The surface that the nanobody covered was a patch of β-strands and adjoining loops on the Por secretion system C-terminal sorting domain-containing protein of Chishuiella changwenlii, where aromatic and aliphatic side chains lay beside charged ones. All structures here were computed, and each outcome is a prediction about binding rather than a measurement.

Target sequence: MKHVILFLSFFILTLGTASAQSRFDQDKAPISLYPNPASVSFTVKFESPSKINTVAVYSIIGNEVMSKKYEGNSKLNFNIQSLKKGKYIVRVFNNDGSTETLSLIKN

Starting nanobody: EVQLVESGGGLVQPGGSLRLSCAASGGISSNDDIGWFRQAPGKEREFVAAIYLFVKHTAYADSVKGRFTISADNSKNTAYLQMNSLKPEDTAVYYCAKRLGRGRYDWGQGTLVTVSS

Predicted starting complex, target first:
Amino acid sequence: MKHVILFLSFFILTLGTASAQSRFDQDKAPISLYPNPASVSFTVKFESPSKINTVAVYSIIGNEVMSKKYEGNSKLNFNIQSLKKGKYIVRVFNNDGSTETLSLIKN
Amino acid sequence: EVQLVESGGGLVQPGGSLRLSCAASGGISSNDDIGWFRQAPGKEREFVAAIYLFVKHTAYADSVKGRFTISADNSKNTAYLQMNSLKPEDTAVYYCAKRLGRGRYDWGQGTLVTVSS
Repeated sequence: MKHVILFLSFFILTLGTASAQSRFDQDKAPISLYPNPASVSFTVKFESPSKINTVAVYSIIGNEVMSKKYEGNSKLNFNIQSLKKGKYIVRVFNNDGSTETLSLIKN
Repeated sequence: EVQLVESGGGLVQPGGSLRLSCAASGGISSNDDIGWFRQAPGKEREFVAAIYLFVKHTAYADSVKGRFTISADNSKNTAYLQMNSLKPEDTAVYYCAKRLGRGRYDWGQGTLVTVSS
């Protein structure tokens, strides 16, 4: 049985592609979160076309504390006045099943 | 490497139901992200559903939302896709995948679902 790995070649990735930075080439632009730390609210900003479905905030043990469905805006704002001080996980769920994870510190 | 086996595919009439299983012989942990994808003839593979166990979240493609339900039973090392109200456009080979790390996924070999009168 030998799958497998035919892809070793896989990506060798490739790393080069990222450098073709001419104008247009972005990979997926990062998602940014600010301010961080935050006291009253924070914003998640989406820098490139994306297939975002939902952004949610979780406690460090994985309990959801708030979420918003993406509706085409370039930014989403979250009011966090009621959250206790501490660290939280912000997770972005994309329509293709992939996710991004960011940390948030609430003062 | 590939340690996922899908089962439960078959021929079913429109409006019918099927339950797909994905047996993960390497096990399912509480931090796993497990997904179902499908590929119809002549089309690219597309996302169907995912379960993100650590955060207890599930997600669905719009085309299946309300009709399909993903779940997992860690004690049986198996993820499931319950498919109800099936339509001819759901005909595809269905694959499960488990995320192994950044950019790496373990894929099953697929199970064929045909929805046809």

Numbering runs sequentially along each chain and follows no antibody scheme. In the starting model, the binder's CDR2 supplied most of the contacts: Tyr52 and His57 lay against target Phe93, Phe54 against target Ile61 and Gly62, and Val55 against target Tyr58. Asp33 in CDR1 formed a salt bridge with target Arg91, and framework Phe47 rested on target Asp96 and Gly97. Each trial mutated the best design so far, called the template, and was compared with it.

## Trial 1: D33E/K56H

D33E/K56H was predicted to be very harmful. Binder Asp33 had paired with target Arg91, whereas Lys56 in CDR2 had only grazed target Asn63. The variant could not be placed reliably on the target. Glutamate keeps the charge but reaches farther, so the salt bridge may depend on length, although the histidine could share the blame.

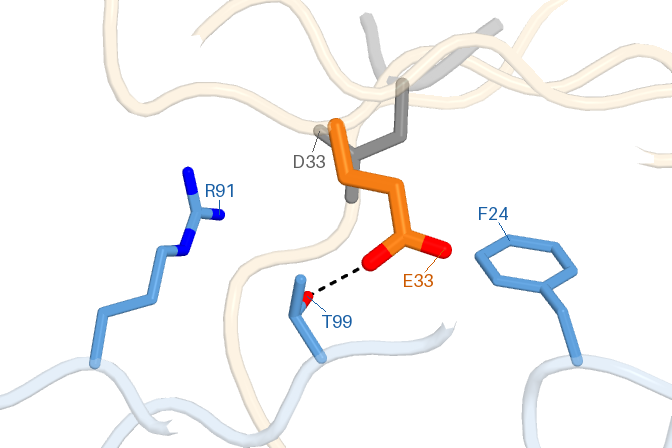
D33E beside target Phe24, Arg91 and Thr99, with the old side chain gray, the new one orange and target residues blue. Throughout, dashed lines are the polar contacts of just the one model drawn; some don't hold up in repeat predictions, and the text doesn't count them.

## Trial 2: H57W

With H57W, the modelled interaction got much weaker. Binder His57 had sat against target Phe93, and with tryptophan no dependable binding mode emerged. Aromatic character alone was evidently insufficient, perhaps because the larger indole did not fit.

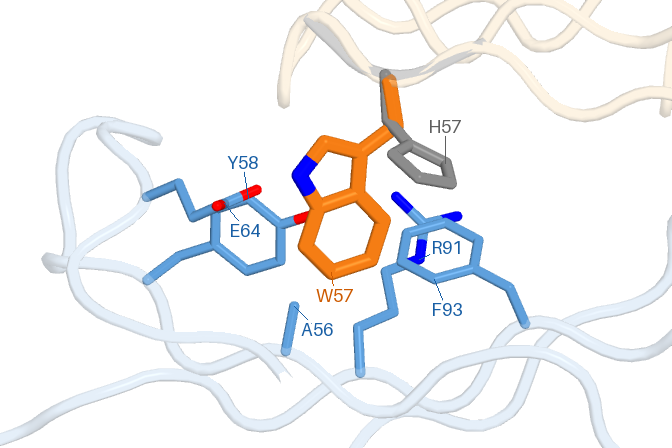
H57W among target Tyr58, Glu64, Arg91 and Phe93.

## Trial 3: Y52S

Y52S was strongly disfavored by the calculation. Binder Tyr52 had done two jobs, covering target Phe93 and Thr99 and hydrogen bonding to the backbone of target Gly97. Serine retains a hydroxyl but is probably too short for either job, and the binder's position became uncertain.

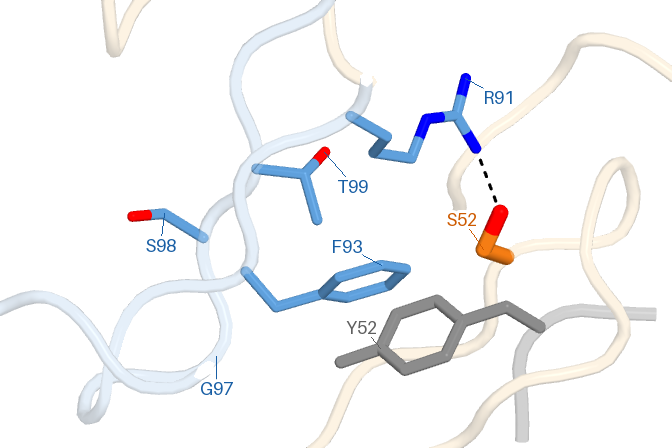
Y52S with target Arg91, Phe93, Gly97 and Thr99.

## Trial 4: D33R/V55L

Predicted binding was greatly reduced by D33R/V55L, and no convincing complex formed. Arginine at binder position 33 would face target Arg91 with a like charge, while leucine would add bulk where Val55 had met target Tyr58. Repulsion is a plausible cause, but the two effects were not separated.

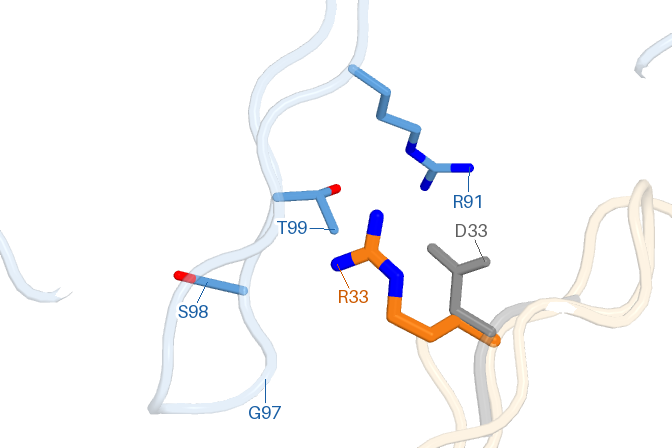
D33R near target Arg91, Gly97, Ser98 and Thr99.

## Trial 5: V55A/H57Y

V55A/H57Y was predicted to be highly deleterious. It shrank the binder side chain on target Tyr58 and enlarged the one on target Phe93. Either a gap or crowding could have resulted, but the model was too uncertain to distinguish them.

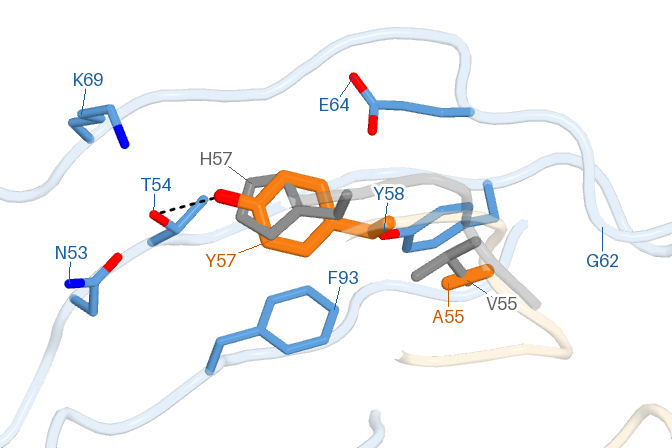
V55A/H57Y with target Tyr58, Gly62, Glu64 and Phe93.

## Trial 6: Y52R/F54T

Y52R/F54T made the modelled interaction far weaker. The binder lost both the ring over target Phe93 and Thr99 and the ring against target Ile61 and Gly62, and it found no settled orientation. A flexible cation and a small polar residue were presumably poor substitutes for those flat surfaces.

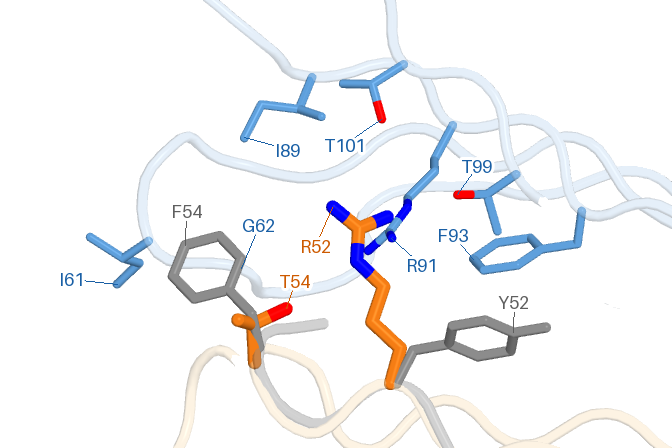
Y52R/F54T alongside target Ile61, Gly62, Phe93 and Thr99.

## Trial 7: F54M

The calculation strongly disfavored F54M. Methionine is still hydrophobic, yet the variant could not be positioned with confidence. Binder Phe54 had lain on target Ile61 and Gly62, and because glycine leaves the backbone exposed, a rigid, flat ring may suit this loop better than a flexible chain.

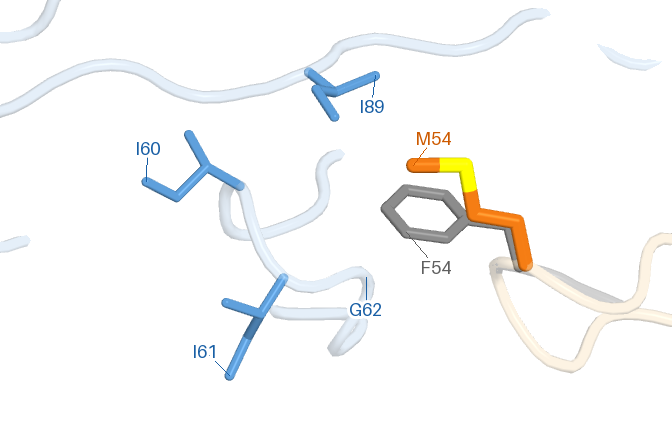
F54M beside target Ile60, Ile61, Gly62 and Ile89.

## Trial 8: R99M

R99M greatly improved predicted binding, and the variant became the template. Arg99 in the binder's CDR3 had made no consistent contact, and methionine only brushed target Gly97 as the binder shifted. So light a touch hardly explains the gain. Removing a positive charge from the neighborhood of target Arg91 may have mattered more.

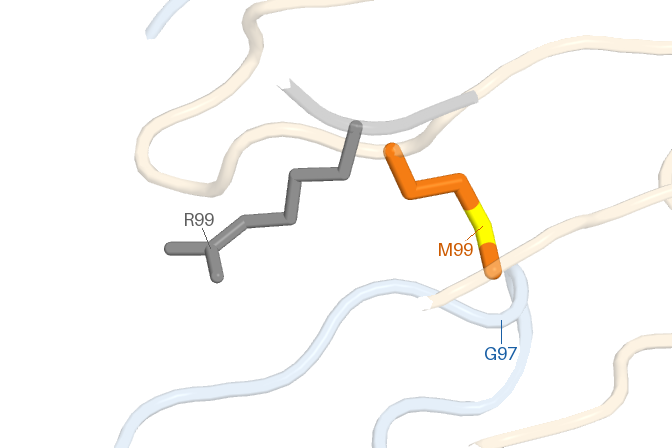
R99M next to target Gly97.

## Trial 9: Y52S/F54D

On the template carrying Met99, Y52S/F54D was predicted to be very harmful, and it left no trustworthy complex. Y52S had already been costly alone, so the aspartate's share is unknown, although a carboxylate seems ill matched to target Ile61 and Gly62.

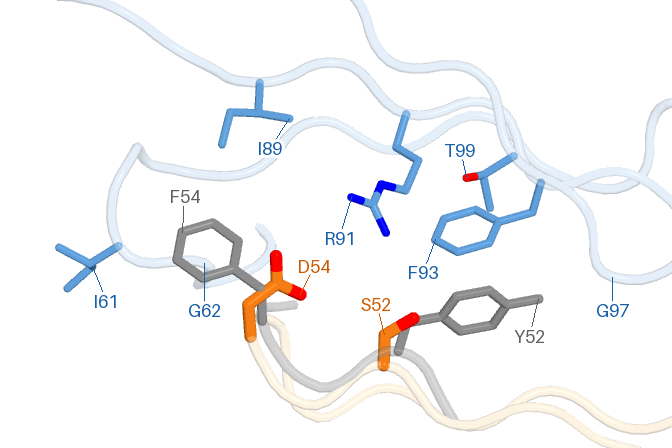
Y52S/F54D with target Ile61, Gly62, Phe93 and Gly97.

## Trial 10: D33V/G103Y

D33V/G103Y sharply reduced predicted binding. Valine could not keep the salt bridge to target Arg91, and tyrosine added a large ring where binder Gly103 had skimmed target Gln21 and Asp25. With no reliable placement to inspect, the lost charge pair is only a likely contributor.

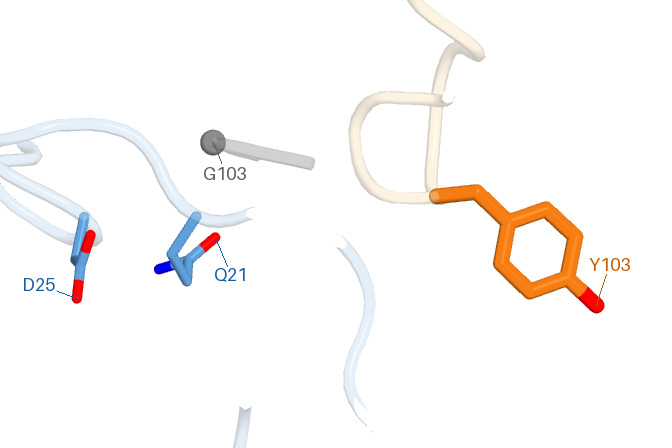
G103Y near target Gln21 and Asp25.

## Trial 11: F54S/R104L

F54S/R104L was predicted to be strongly deleterious. The binder moved, and Ser54 made only glancing contact with target Gly62 and Arg91 in place of the ring's packing on target Ile61 and Gly62. In CDR3, Arg104 had scarcely reached target Gln21, whereas leucine settled against target Phe24. That new hydrophobic contact apparently could not make up for the missing ring.

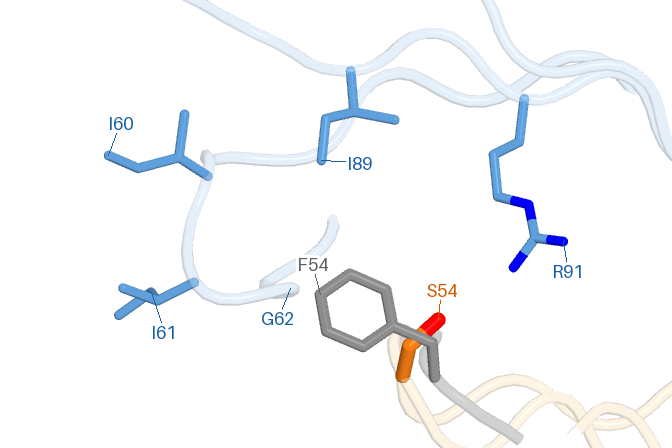
F54S among target Ile61, Gly62, Ile89 and Arg91.

## Trial 12: M99R/R102N

The modelled interaction got much weaker with M99R/R102N. In the shifted complex, the binder's restored Arg99 lay close to target Arg91, supporting the idea that a positive charge there is repelled. Binder position 102 also lost its faint contact with target Asp25, with a cost that could not be separated.

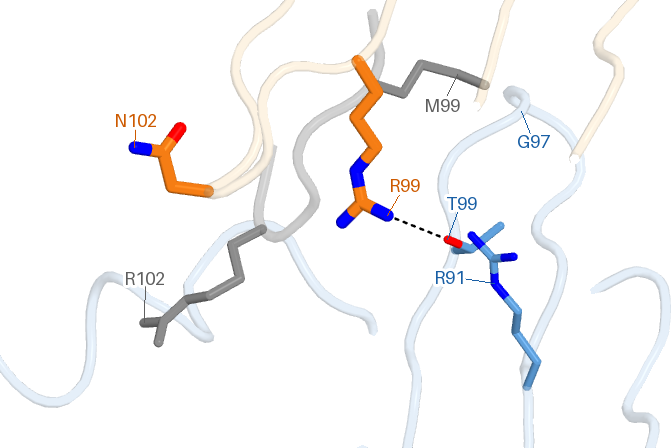
M99R/R102N with target Arg91, Gly97 and Thr99.

## Trial 13: Y52Q/H57W

Y52Q/H57W was heavily disfavored by the calculation. Both binder residues on target Phe93 changed, and no clear binding mode remained. Glutamine can donate a hydrogen bond but lacks the tyrosine's packing surface, and the tryptophan had already fared badly by itself.

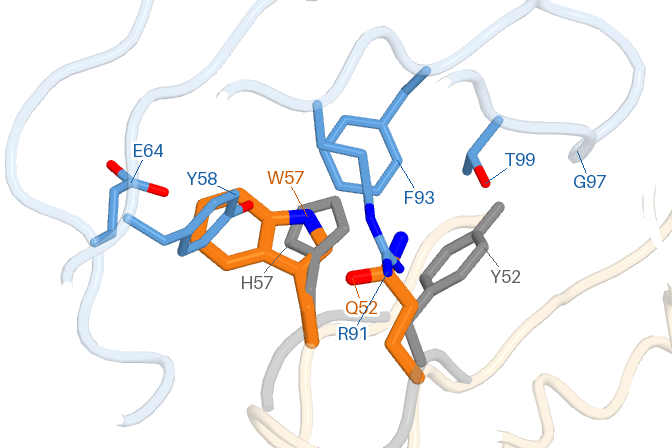
Y52Q/H57W beside target Tyr58, Phe93, Gly97 and Thr99.

## Trial 14: K56R/G103T

K56R/G103T was predicted to be beneficial, and both mutations joined R99M in the template. Binder Lys56 had only grazed target Ile61, Gly62 and Asn63, whereas arginine hydrogen bonded to that asparagine, plausibly helped by the reach and multiple donors of its guanidinium group. Binder Thr103 gave up the glycine's light contacts with target Gln21 and Asp25, but it may have restrained CDR3. The binder also shifted, and neither mutation can take sole credit.

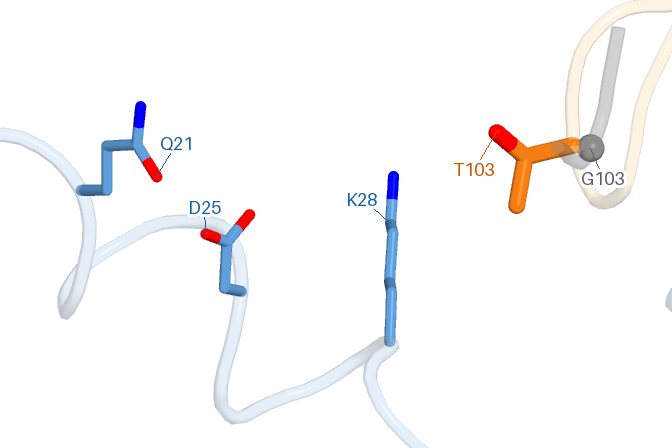
G103T near target Gln21, Asp25 and Lys28.

## Trial 15: D33L

Predicted binding fell steeply with D33L, and the arrangement of the complex became doubtful. Leucine is branched like aspartate but has no charge to offer target Arg91. As a lone mutation, it gave the clearest suggestion that the binder depended on this salt bridge.

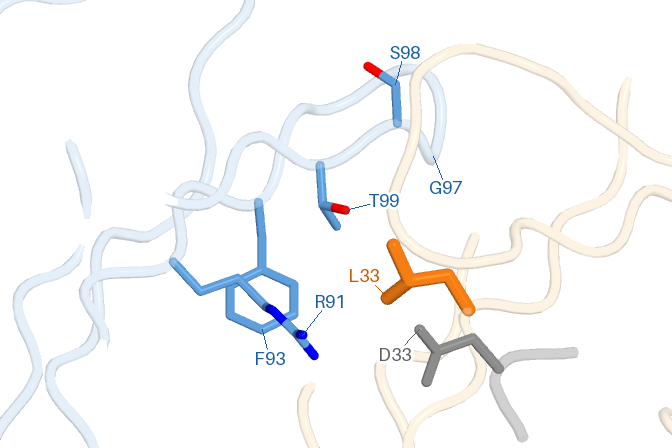
D33L with target Arg91, Phe93, Gly97 and Thr99.

## Trial 16: R56S/H57L

R56S/H57L was predicted to be very harmful. Binder Ser56 lost the hydrogen bond to target Asn63, while Leu57 still lay against target Phe93. As the binder moved, its Asp33 gained a hydrogen bond to target Thr99, and its Tyr52 and Met99 packed against target Gly97. These additions did not compensate, perhaps because the arginine's bond, the histidine's ring or both were worth more.

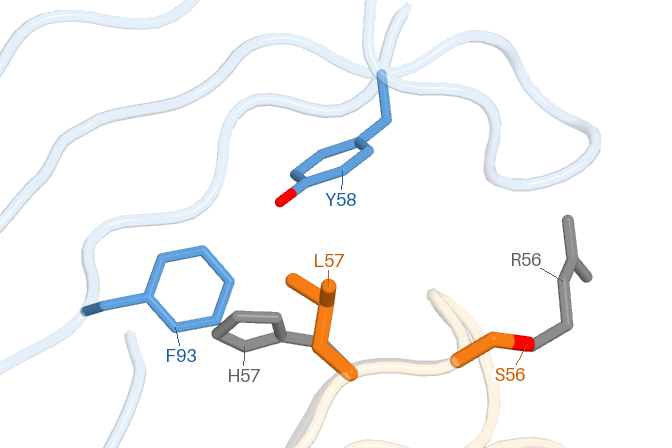
R56S/H57L beside target Tyr58 and Phe93.

## Trial 17: Y52D/Y105G

Y52D/Y105G left the modelled interaction far weaker, with no well-defined complex. At binder position 52, aspartate removed the ring from target Phe93 and Thr99 and brought a charge to a packing site. Binder Tyr105 had touched target Gly97 and Ser98 only lightly, though glycine there might also have loosened CDR3.

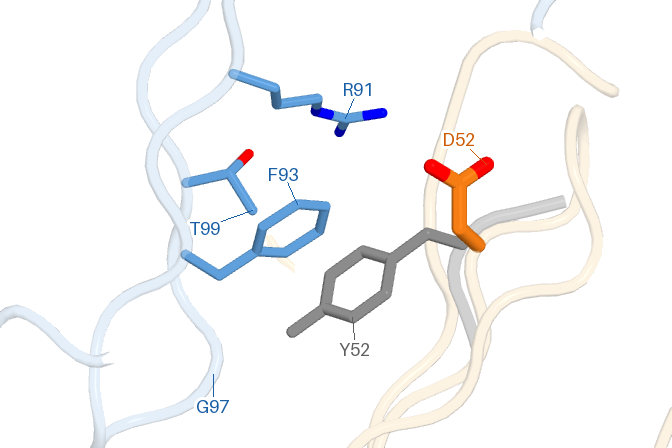
Y52D among target Arg91, Phe93, Gly97 and Thr99.

## Trial 18: R102E

R102E reduced predicted binding. Binder Arg102, once a marginal contact, was well engaged in this template: it hydrogen bonded to the backbone of target Asp27 and Lys28, lay along target Lys28 and Glu100, and formed a salt bridge with the latter. Glutamate lost those interactions and put a negative charge near target Glu100 as the binder shifted, suggesting that this site prefers a cationic hydrogen bond donor.

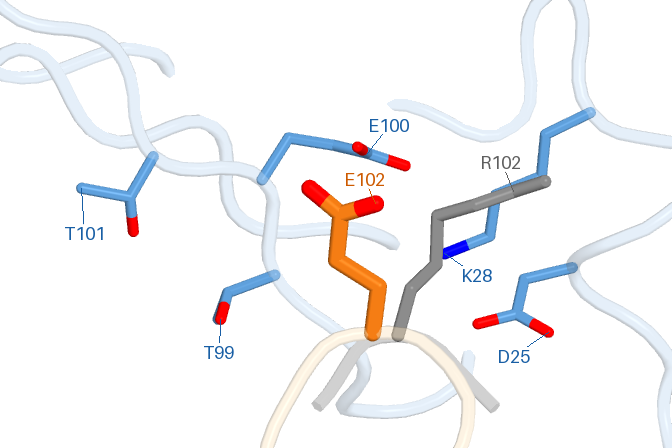
R102E near target Asp25, Lys28, Thr99 and Glu100.

## Trial 19: F54Q/M99S

F54Q/M99S was strongly disfavored by the calculation, and the binder could not be reliably placed. A polar amide replaced the ring on target Ile61 and Gly62, while serine replaced the methionine that had brushed target Gly97. Earlier results at position 54 point to the lost ring, without clearing the serine.

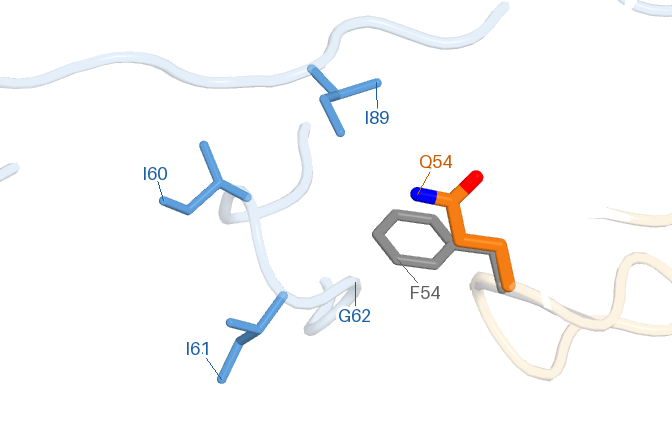
F54Q with target Ile60, Ile61, Gly62 and Ile89.

## What this target wants

The best design was the template from trial 14, carrying K56R/R99M/G103T. Its predicted binding was much improved over the start, and its interface was modelled with confidence.

Final nanobody: EVQLVESGGGLVQPGGSLRLSCAASGGISSNDDIGWFRQAPGKEREFVAAIYLFVRHTAYADSVKGRFTISADNSKNTAYLQMNSLKPEDTAVYYCAKMLGRTRYDWGQGTLVTVSS

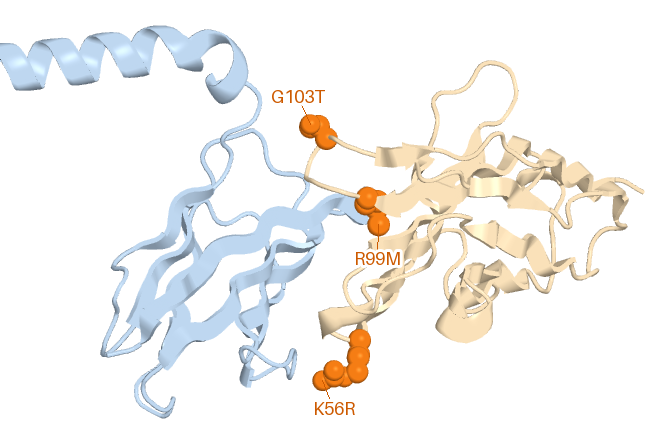
The whole final complex, with the target pale blue, the binder pale orange and the K56R/R99M/G103T side chains as orange spheres.

The predictions favor an aromatic core in the binder's CDR2: Tyr52 covering target Phe93 and Thr99 while bonding to the Gly97 backbone, Phe54 on target Ile61 and Gly62, and a compact His57 against target Phe93. Binder Val55 and Phe47 complete the packing, although the first was never changed alone and the second was never changed at all.

Around that core, they favor charges matched to their neighbors: binder Asp33 opposite target Arg91, binder Arg102 opposite target Glu100, and an uncharged residue such as methionine at binder position 99. Binder Arg56, reaching target Asn63, was favored in company with Thr103. The changes to avoid, by these calculations, are removing the rings at 52 and 54, enlarging the ring at 57, giving up the aspartate at 33, and placing like charges beside target Arg91 or Glu100.